# A minibinder against a MoaD/ThiS family protein

The target is a MoaD/ThiS family protein from Flavobacteriaceae, one of a group of small sulfur carriers with a ubiquitin-like fold. Its site combines a hydrophobic patch with acidic side chains and a stretch near the C-terminus, and a 69-residue minibinder meets it mainly through two helices.

Target sequence: MEITILTFGILSDLLEKEEFQVQLTPEMNVLNFKQYLLENFSKLNGYSNFSVAINETYASDDTIIKEKDIIALIPPVSGG

Starting binder: QQQQEEEAAARMKAELAELGGDGGITKRKFAILVKALLKKFKLPPEEVLEYFRENDPDFAEDFEEAIKQ

A model of the two together, with the target as the first chain:
Amino acid sequence: MEITILTFGILSDLLEKEEFQVQLTPEMNVLNFKQYLLENFSKLNGYSNFSVAINETYASDDTIIKEKDIIALIPPVSGG
Amino acid sequence: QQQQEEEAAARMKAELAELGGDGGITKRKFAILVKALLKKFKLPPEEVLEYFRENDPDFAEDFEEAIKQ
Repeated sequence: MEITILTFGILSDLLEKEEFQVQLTPEMNVLNFKQYLLENFSKLNGYSNFSVAINETYASDDTIIKEKDIIALIPPVSGG
Repeated sequence: QQQQEEEAAARMKAELAELGGDGGITKRKFAILVKALLKKFKLPPEEVLEYFRENDPDFAEDFEEAIKQ
């Protein structure tokens, strides 16, 4: 399945991409997706604590990614 | 309670600035962030828009466009 990935903040700089597509196995969840990213983009290895939002909603690790989902990679921001 | 929402709106704006970088963000990506953060902070979009209209009208214009997408 083809998935659109949007990067934000420092992640755009690290990956030198603001938007790109990847091919994922069907029924991959967010946890497995994060592992895929860390395995395929070594520049993320200092920043593995980013969040994933799917279609404008922050997602849990158990959430299943579906075809044509738009995925946002959002780095952590200090809470006050 | 209005002050708590204003503080959360100001914090959300600060996070948007950090996540958007120096003007590299498209309107599409900005709208995605805005909507995701409104849900994260559980903020009513229309009340937040009015806060920005009173306090930062140029940002409010961008914010209004984002929530209407």

Every structure and effect on binding here is a computed estimate, presumably reasonable but never measured. Each mutant is built from, and compared with, the best design so far, called the reference.

## Along the binder's second helix

Does the A36K mutant bind less well than the reference? Yes, it is predicted to bind far less well. The binder's Ala36 sits against the target's Glu56 and Tyr58, and with lysine there no reliable complex emerges. A positive charge might seem to suit Glu56, but the space is probably too tight for so long a side chain.

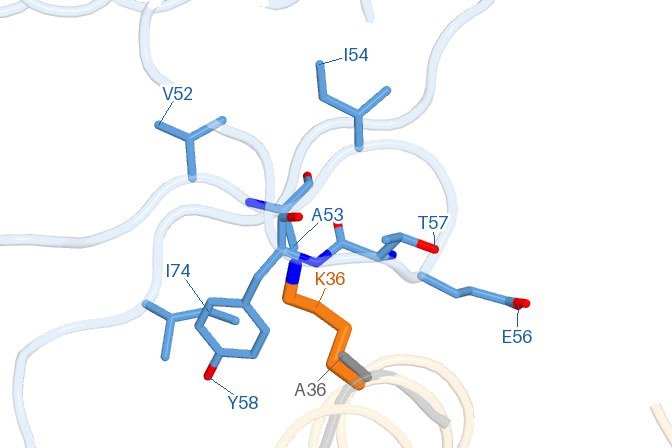
A36K laid onto the reference pose near the target's Glu56 and Tyr58, with the old side chain gray, the new one orange and target residues blue. The close-ups each come from a single predicted structure, whose polar contacts are dashed; a bond that most other predictions lack is treated as absent in the text.

Would A36T be a step backward? No, it is a predicted step forward, and this mutant becomes the reference. Threonine keeps alanine's contacts with the target's Glu56 and Tyr58, although the binder's Ile32 leaves Glu56 and its Leu37 leaves Tyr58. The contacts do not explain the gain, but a modestly larger side chain may fill the space better.

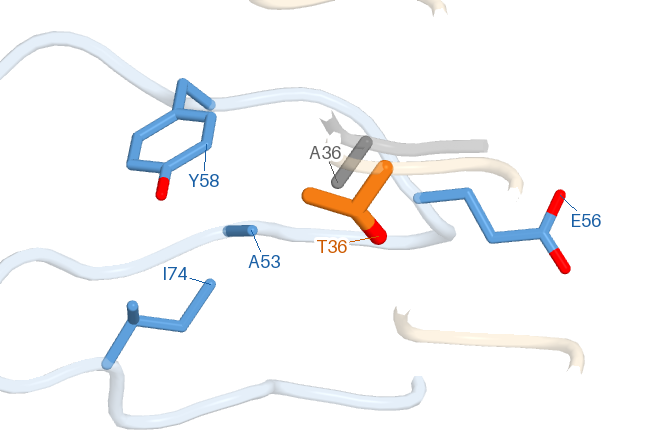
A36T beside the target's Ala53, Glu56, Tyr58 and Ile74.

Does K29I with K35S weaken or strengthen the binder's grip? It greatly weakens the modelled grip. In the reference, the binder's Lys29 lies on the target's Leu6 and Phe8, hydrogen-bonds to the Thr7 backbone and forms a salt bridge with target Glu18. The binder's Lys35 pairs with target Glu56. With both charges gone the binder has no dependable pose, and neither substitution can be blamed alone.

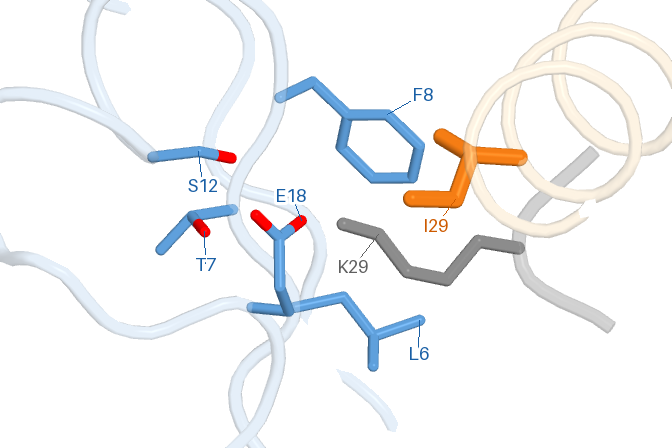
K29I laid onto the reference pose near the target's Leu6, Thr7, Phe8 and Glu18.

Should a mutant with K29A and K39I bind worse than the reference? Yes, it is expected to bind worse. The binder's Ala29 still touches the target's Phe8 but loses lysine's other contacts. Its Ile39 rests on target Glu56, where Lys39 only grazes Asn55, Glu56 and Thr57. The loss could reflect the missing polar bonds, or the removal of positive charge near acidic residues.

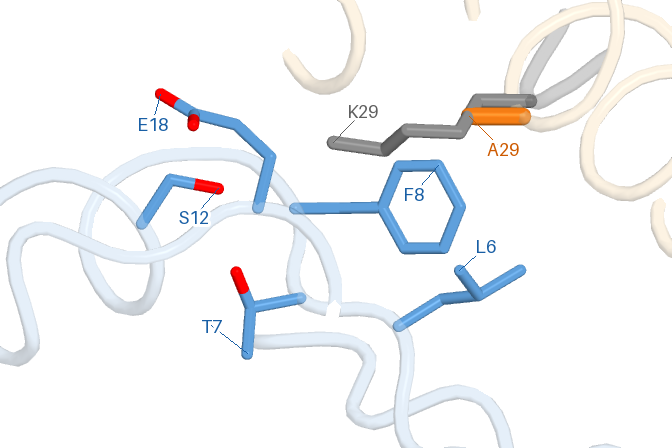
K29A near the target's Leu6, Thr7, Phe8 and Glu18.

## Around the target's Phe8

With L33R, would the binder hold on more firmly? No, far less firmly, according to the prediction. The binder's Leu33 lies against the aromatic ring of the target's Phe8, and the arginine mutant finds no convincing placement. Burying a long, charged side chain on this nonpolar surface is probably costly.

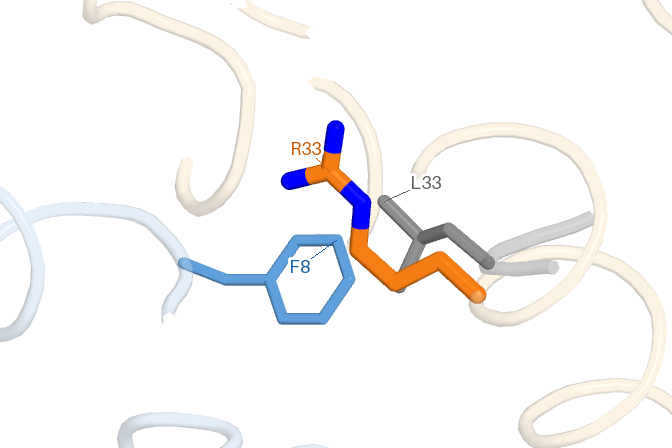
L33R beside the target's Phe8.

Does the mutant combining E15P and L33R bind less well than the reference? Yes, its computed binding is far poorer. The binder's Glu15 normally leans on the target's Val77 from the first helix, which proline could distort. Again there is no trustworthy pose, but L33R does that by itself, so little is learned about position 15.

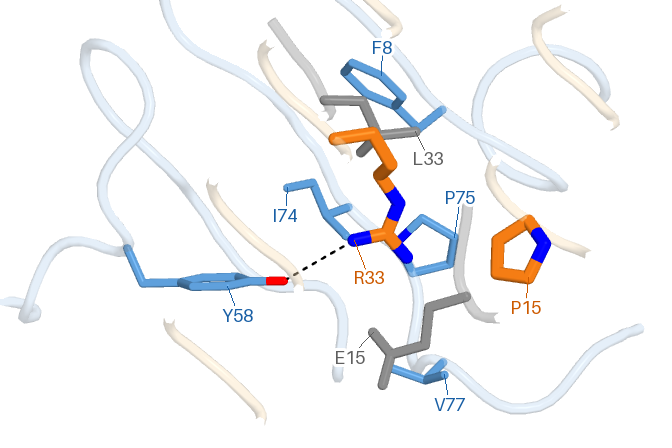
L33R and E15P near the target's Phe8, Ile74, Pro75 and Val77.

Would I25V with L33V set the binder back? Yes, predicted binding worsens. The binder's Ile25, in the loop between the first two helices, and its Leu33 both touch the target's Phe8. After each loses a carbon, Val33 still reaches the ring but Val25 has no lasting target contact. Thinner hydrophobic cover over Phe8 is a plausible cause.

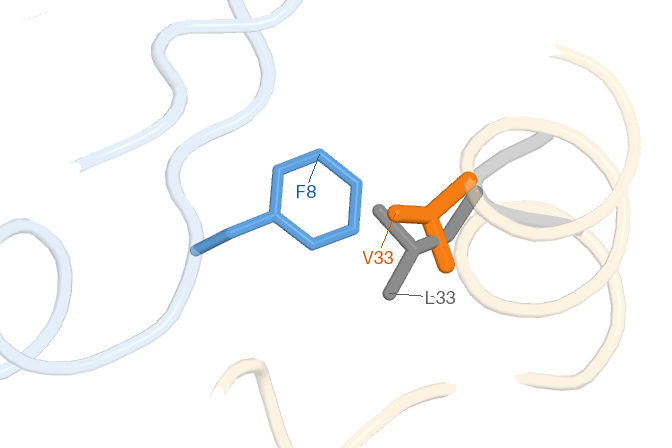
L33V beside the target's Phe8.

## The flanks of the site and the binder's surface

Do K35R and K40E together loosen or tighten the grip? They loosen it in the prediction. The binder's Arg35 keeps the salt bridge to the target's Glu56, and its Glu40 lies on target Tyr58 as Lys40 does. The contacts therefore offer no explanation, though a new negative charge may be unwelcome near an acidic surface.

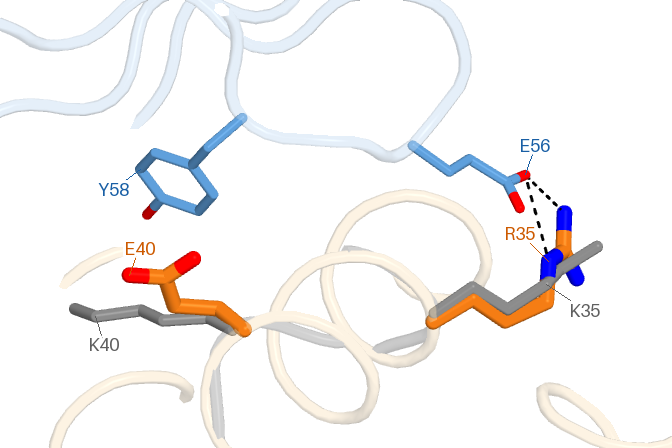
K35R and K40E beside the target's Glu56 and Tyr58.

Should we expect worse binding from K29L with K35P? Yes, the prediction is far worse than for the reference. The binder gives up the lysines that pair with the target's Glu18 and Glu56, and no reliable arrangement is found. Proline also lacks the backbone hydrogen that a helix needs, so it may disturb the second helix itself.

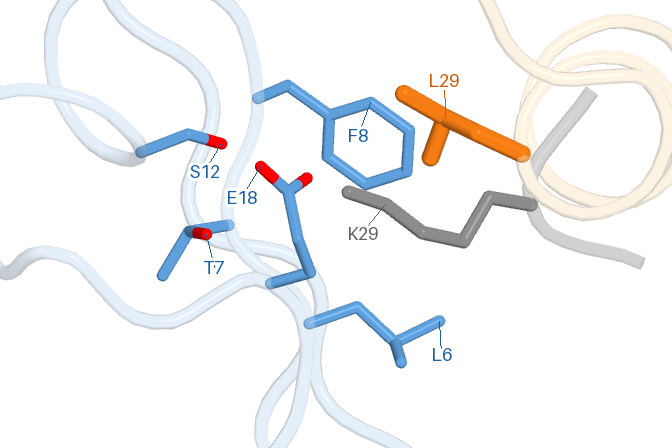
K29L laid onto the reference pose near the target's Leu6, Thr7, Phe8 and Glu18.

Given E18L and K40I, would the binder hold more tightly? No, the modelled hold is much weaker. The binder's Glu18 touches the target's Val77 and hydrogen-bonds to the Ser78 backbone, whereas Leu18 only brushes target Gly9. The binder's Ile40 leaves target Tyr58 and just grazes Val77.

The whole binder seems to shift. Its Leu19 loses the target's Ile74 and Val77, its Thr36 trades Glu56 for Ile74, and its Ile32 picks up Glu56. Here, added hydrophobicity comes with a disrupted fit.

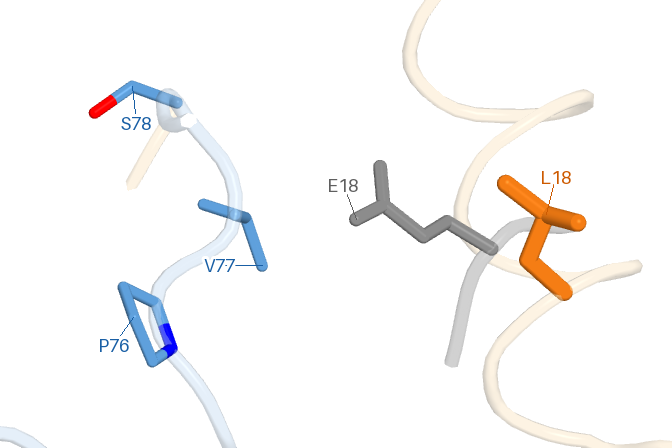
E18L near the target's Pro76, Val77 and Ser78.

Does the mutant with Q1S and K40G bind less well than the reference? No, it is predicted to bind better, and it becomes the reference, carrying A36T with it. The binder's first residue makes no lasting target contact in either form, and its Gly40 only skims the target's Tyr58, on which Lys40 rests. Shedding a long side chain may let the helix settle, but the contacts show no clear gain and neither substitution is tested alone.

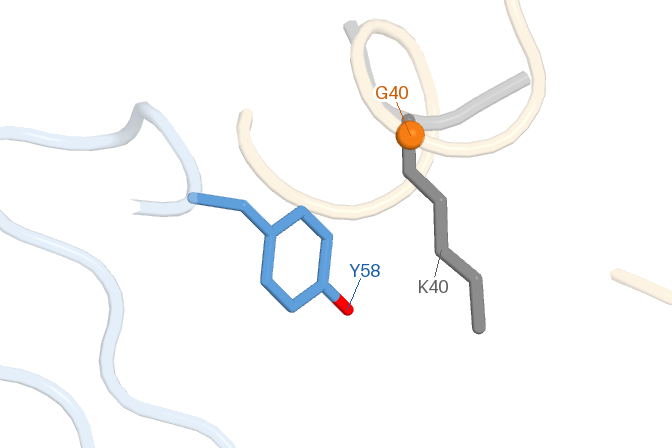
K40G beside the target's Tyr58.

Would K29S with E54A be a step backward? No, in the prediction it is more like standing still, and the reference stays. The binder's Ser29 keeps only the contact with the target's Phe8, while position 54, in its third helix, stays off the interface. The binder's Leu33 and Thr36 both gain contact with target Ile74, which may compensate. Lys29 thus appears replaceable in this setting, despite its salt bridge and hydrogen bonds.

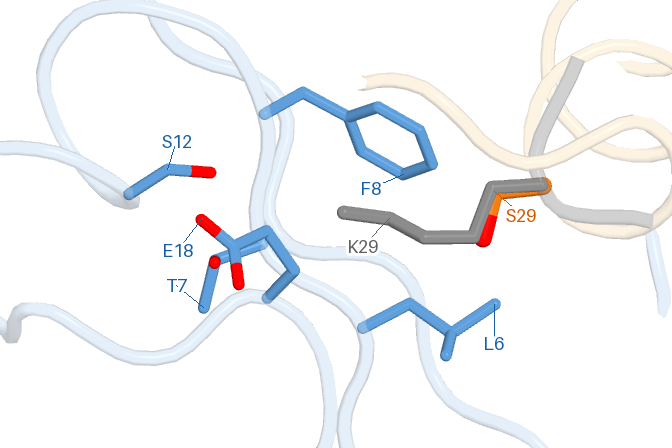
K29S near the target's Leu6, Thr7, Phe8 and Glu18.

Do R11Q and A14R weaken or strengthen the grip? Neither, as the computed grip is essentially unchanged, and they are not kept. Both positions lie in the binder's first helix, and neither touches the target consistently before or after. Moving a positive charge between them probably gives the target little to respond to.

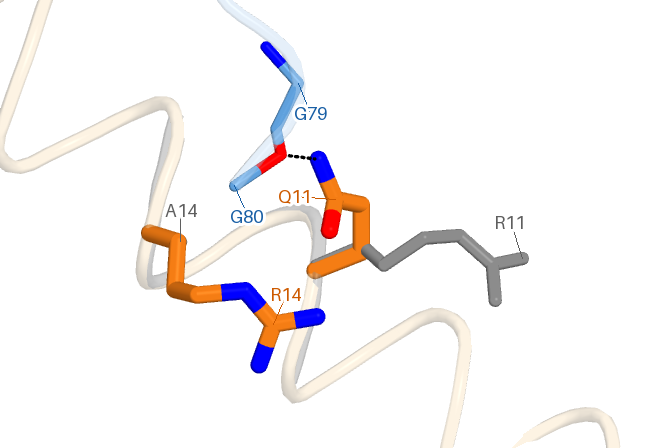
R11Q and A14R with the target's Gly79 and Gly80.

## The hydrophobic patch and the Glu56 loop

Should the L33F mutant bind worse than the reference? Yes, it is expected to bind far worse. The binder's Phe33 touches the target's Ile74 as well as Phe8, but contacts elsewhere give way. The binder's Glu18 loses target Val77 and the Ser78 backbone, and its Leu19 loses a backbone hydrogen bond to target Gly9. The larger ring probably props the first helix away from the target.

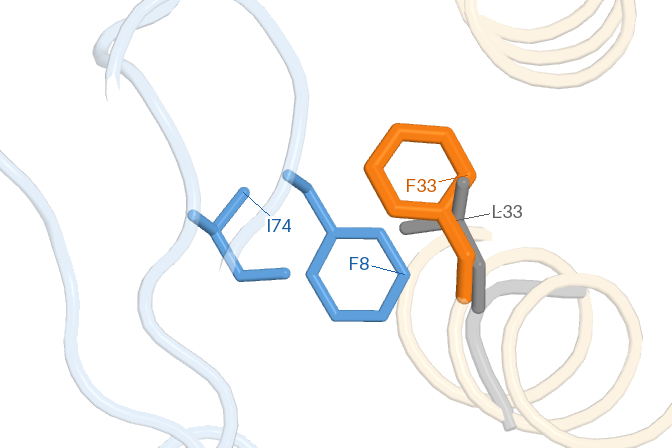
L33F beside the target's Phe8 and Ile74.

With E15K and K35S, would the binder hold on more firmly? No, its predicted hold is far weaker, with no credible pose. One substitution reverses the binder's charge beside the target's Val77, and the other removes its salt bridge to target Glu56. Both mutants containing K35S fare very badly, which casts suspicion on it without isolating it.

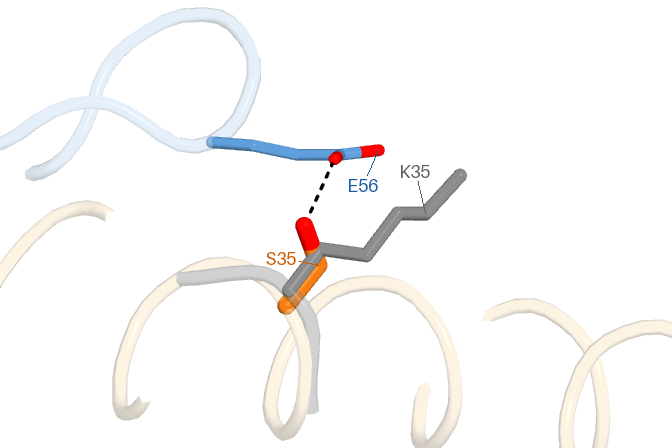
K35S beside the target's Glu56.

Does the K35W mutant bind less well than the reference? Yes, far less well in the model. Replacing the binder's Lys35 is enough by itself to leave the complex without a dependable pose. Tryptophan cannot form a salt bridge with the target's Glu56, and its bulk may add to the trouble.

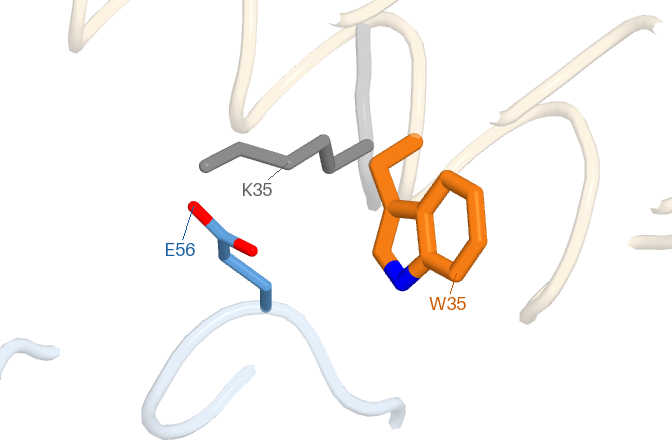
K35W beside the target's Glu56.

## The first helix and the target's tail

Would E18R with L19A be a step backward? Yes, modelled binding declines. The binder's Leu19 nestles among the target's Phe8, Ile74, Pro75 and Val77, while Ala19 keeps only the backbone hydrogen bond to Gly9. The binder's Arg18 gives up target Val77 and Ser78, instead touching Pro75 and bonding to the backbone of Pro75 and Pro76. These bonds, and a new contact from binder Leu33 to target Ile74, apparently do not repay the losses.

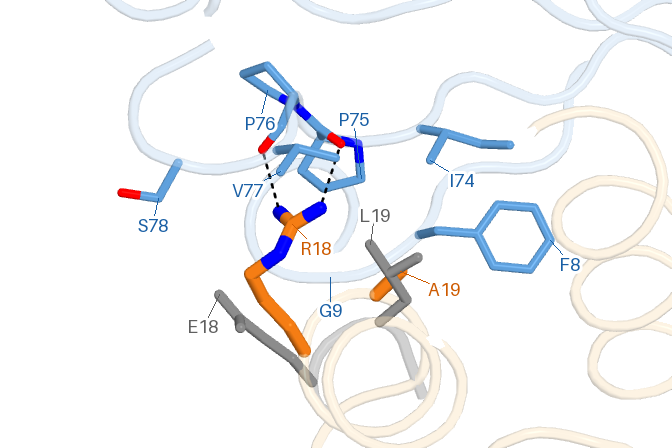
L19A and E18R near the target's Phe8, Gly9, Ile74, Pro75, Val77 and Ser78.

Do E18S and K35N weaken or strengthen the grip? They are predicted to weaken it. The binder's Ser18 loses the target's Val77 and Ser78 and scarcely meets Gly9, while its Asn35 touches target Glu56 without a salt bridge. The binder's Lys39 gains a hydrogen bond to the Glu56 backbone, but its Leu19 slips off target Ile74. Both flanks lose polar bonds, so either substitution could be responsible.

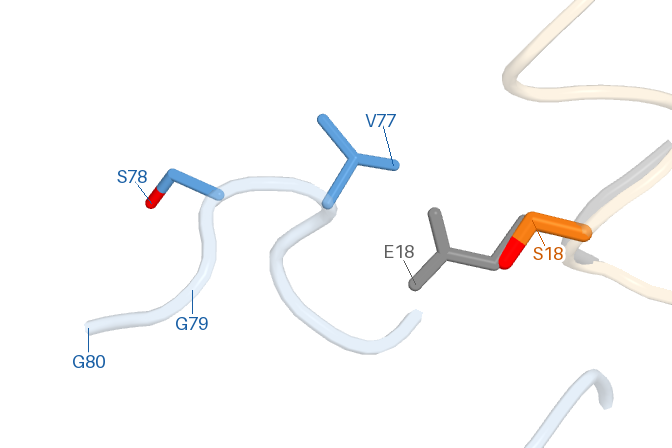
E18S near the target's Val77, Ser78 and Gly79.

## What the target wants

The best design carries Q1S, A36T and K40G, and is predicted to bind far better than the starting binder, with a confidently modelled interface.

Final binder: SQQQEEEAAARMKAELAELGGDGGITKRKFAILVKTLLKGFKLPPEEVLEYFRENDPDFAEDFEEAIKQ

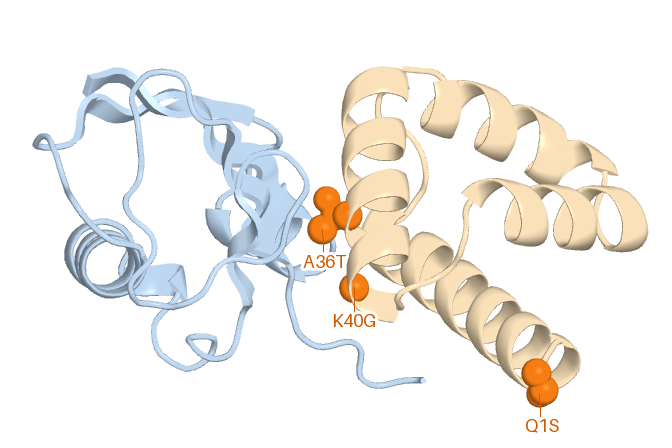
The final complex, with the target pale blue, the binder pale orange and the side chains that differ from the start as orange spheres.

The predictions favor medium-sized aliphatic side chains over the target's Phe8 and the nearby Ile74, Pro75 and Val77, supplied by the binder's Leu19, Ile25 and Leu33. Position 33 is especially selective, with arginine and phenylalanine each very damaging alone. Binder position 36, against the target's Glu56 and Tyr58, favors compact threonine over alanine and does not tolerate lysine.

On the flanks, the predictions favor keeping the binder's Lys35 for target Glu56 and its Glu18 for target Val77 and Ser78. Every mutant altering either one does worse, although only K35W is tested alone. The binder's Glu15 on target Val77 and Arg28 paired with target Glu19 also contribute contacts, but their importance is unresolved. Binder position 29 can accept serine, at least alongside E54A, and position 40 does well as glycine alongside Q1S. The modelled results argue against putting charge or extra bulk into the hydrophobic center, trimming its side chains, or giving up the polar bonds to the target's Glu56 and Ser78.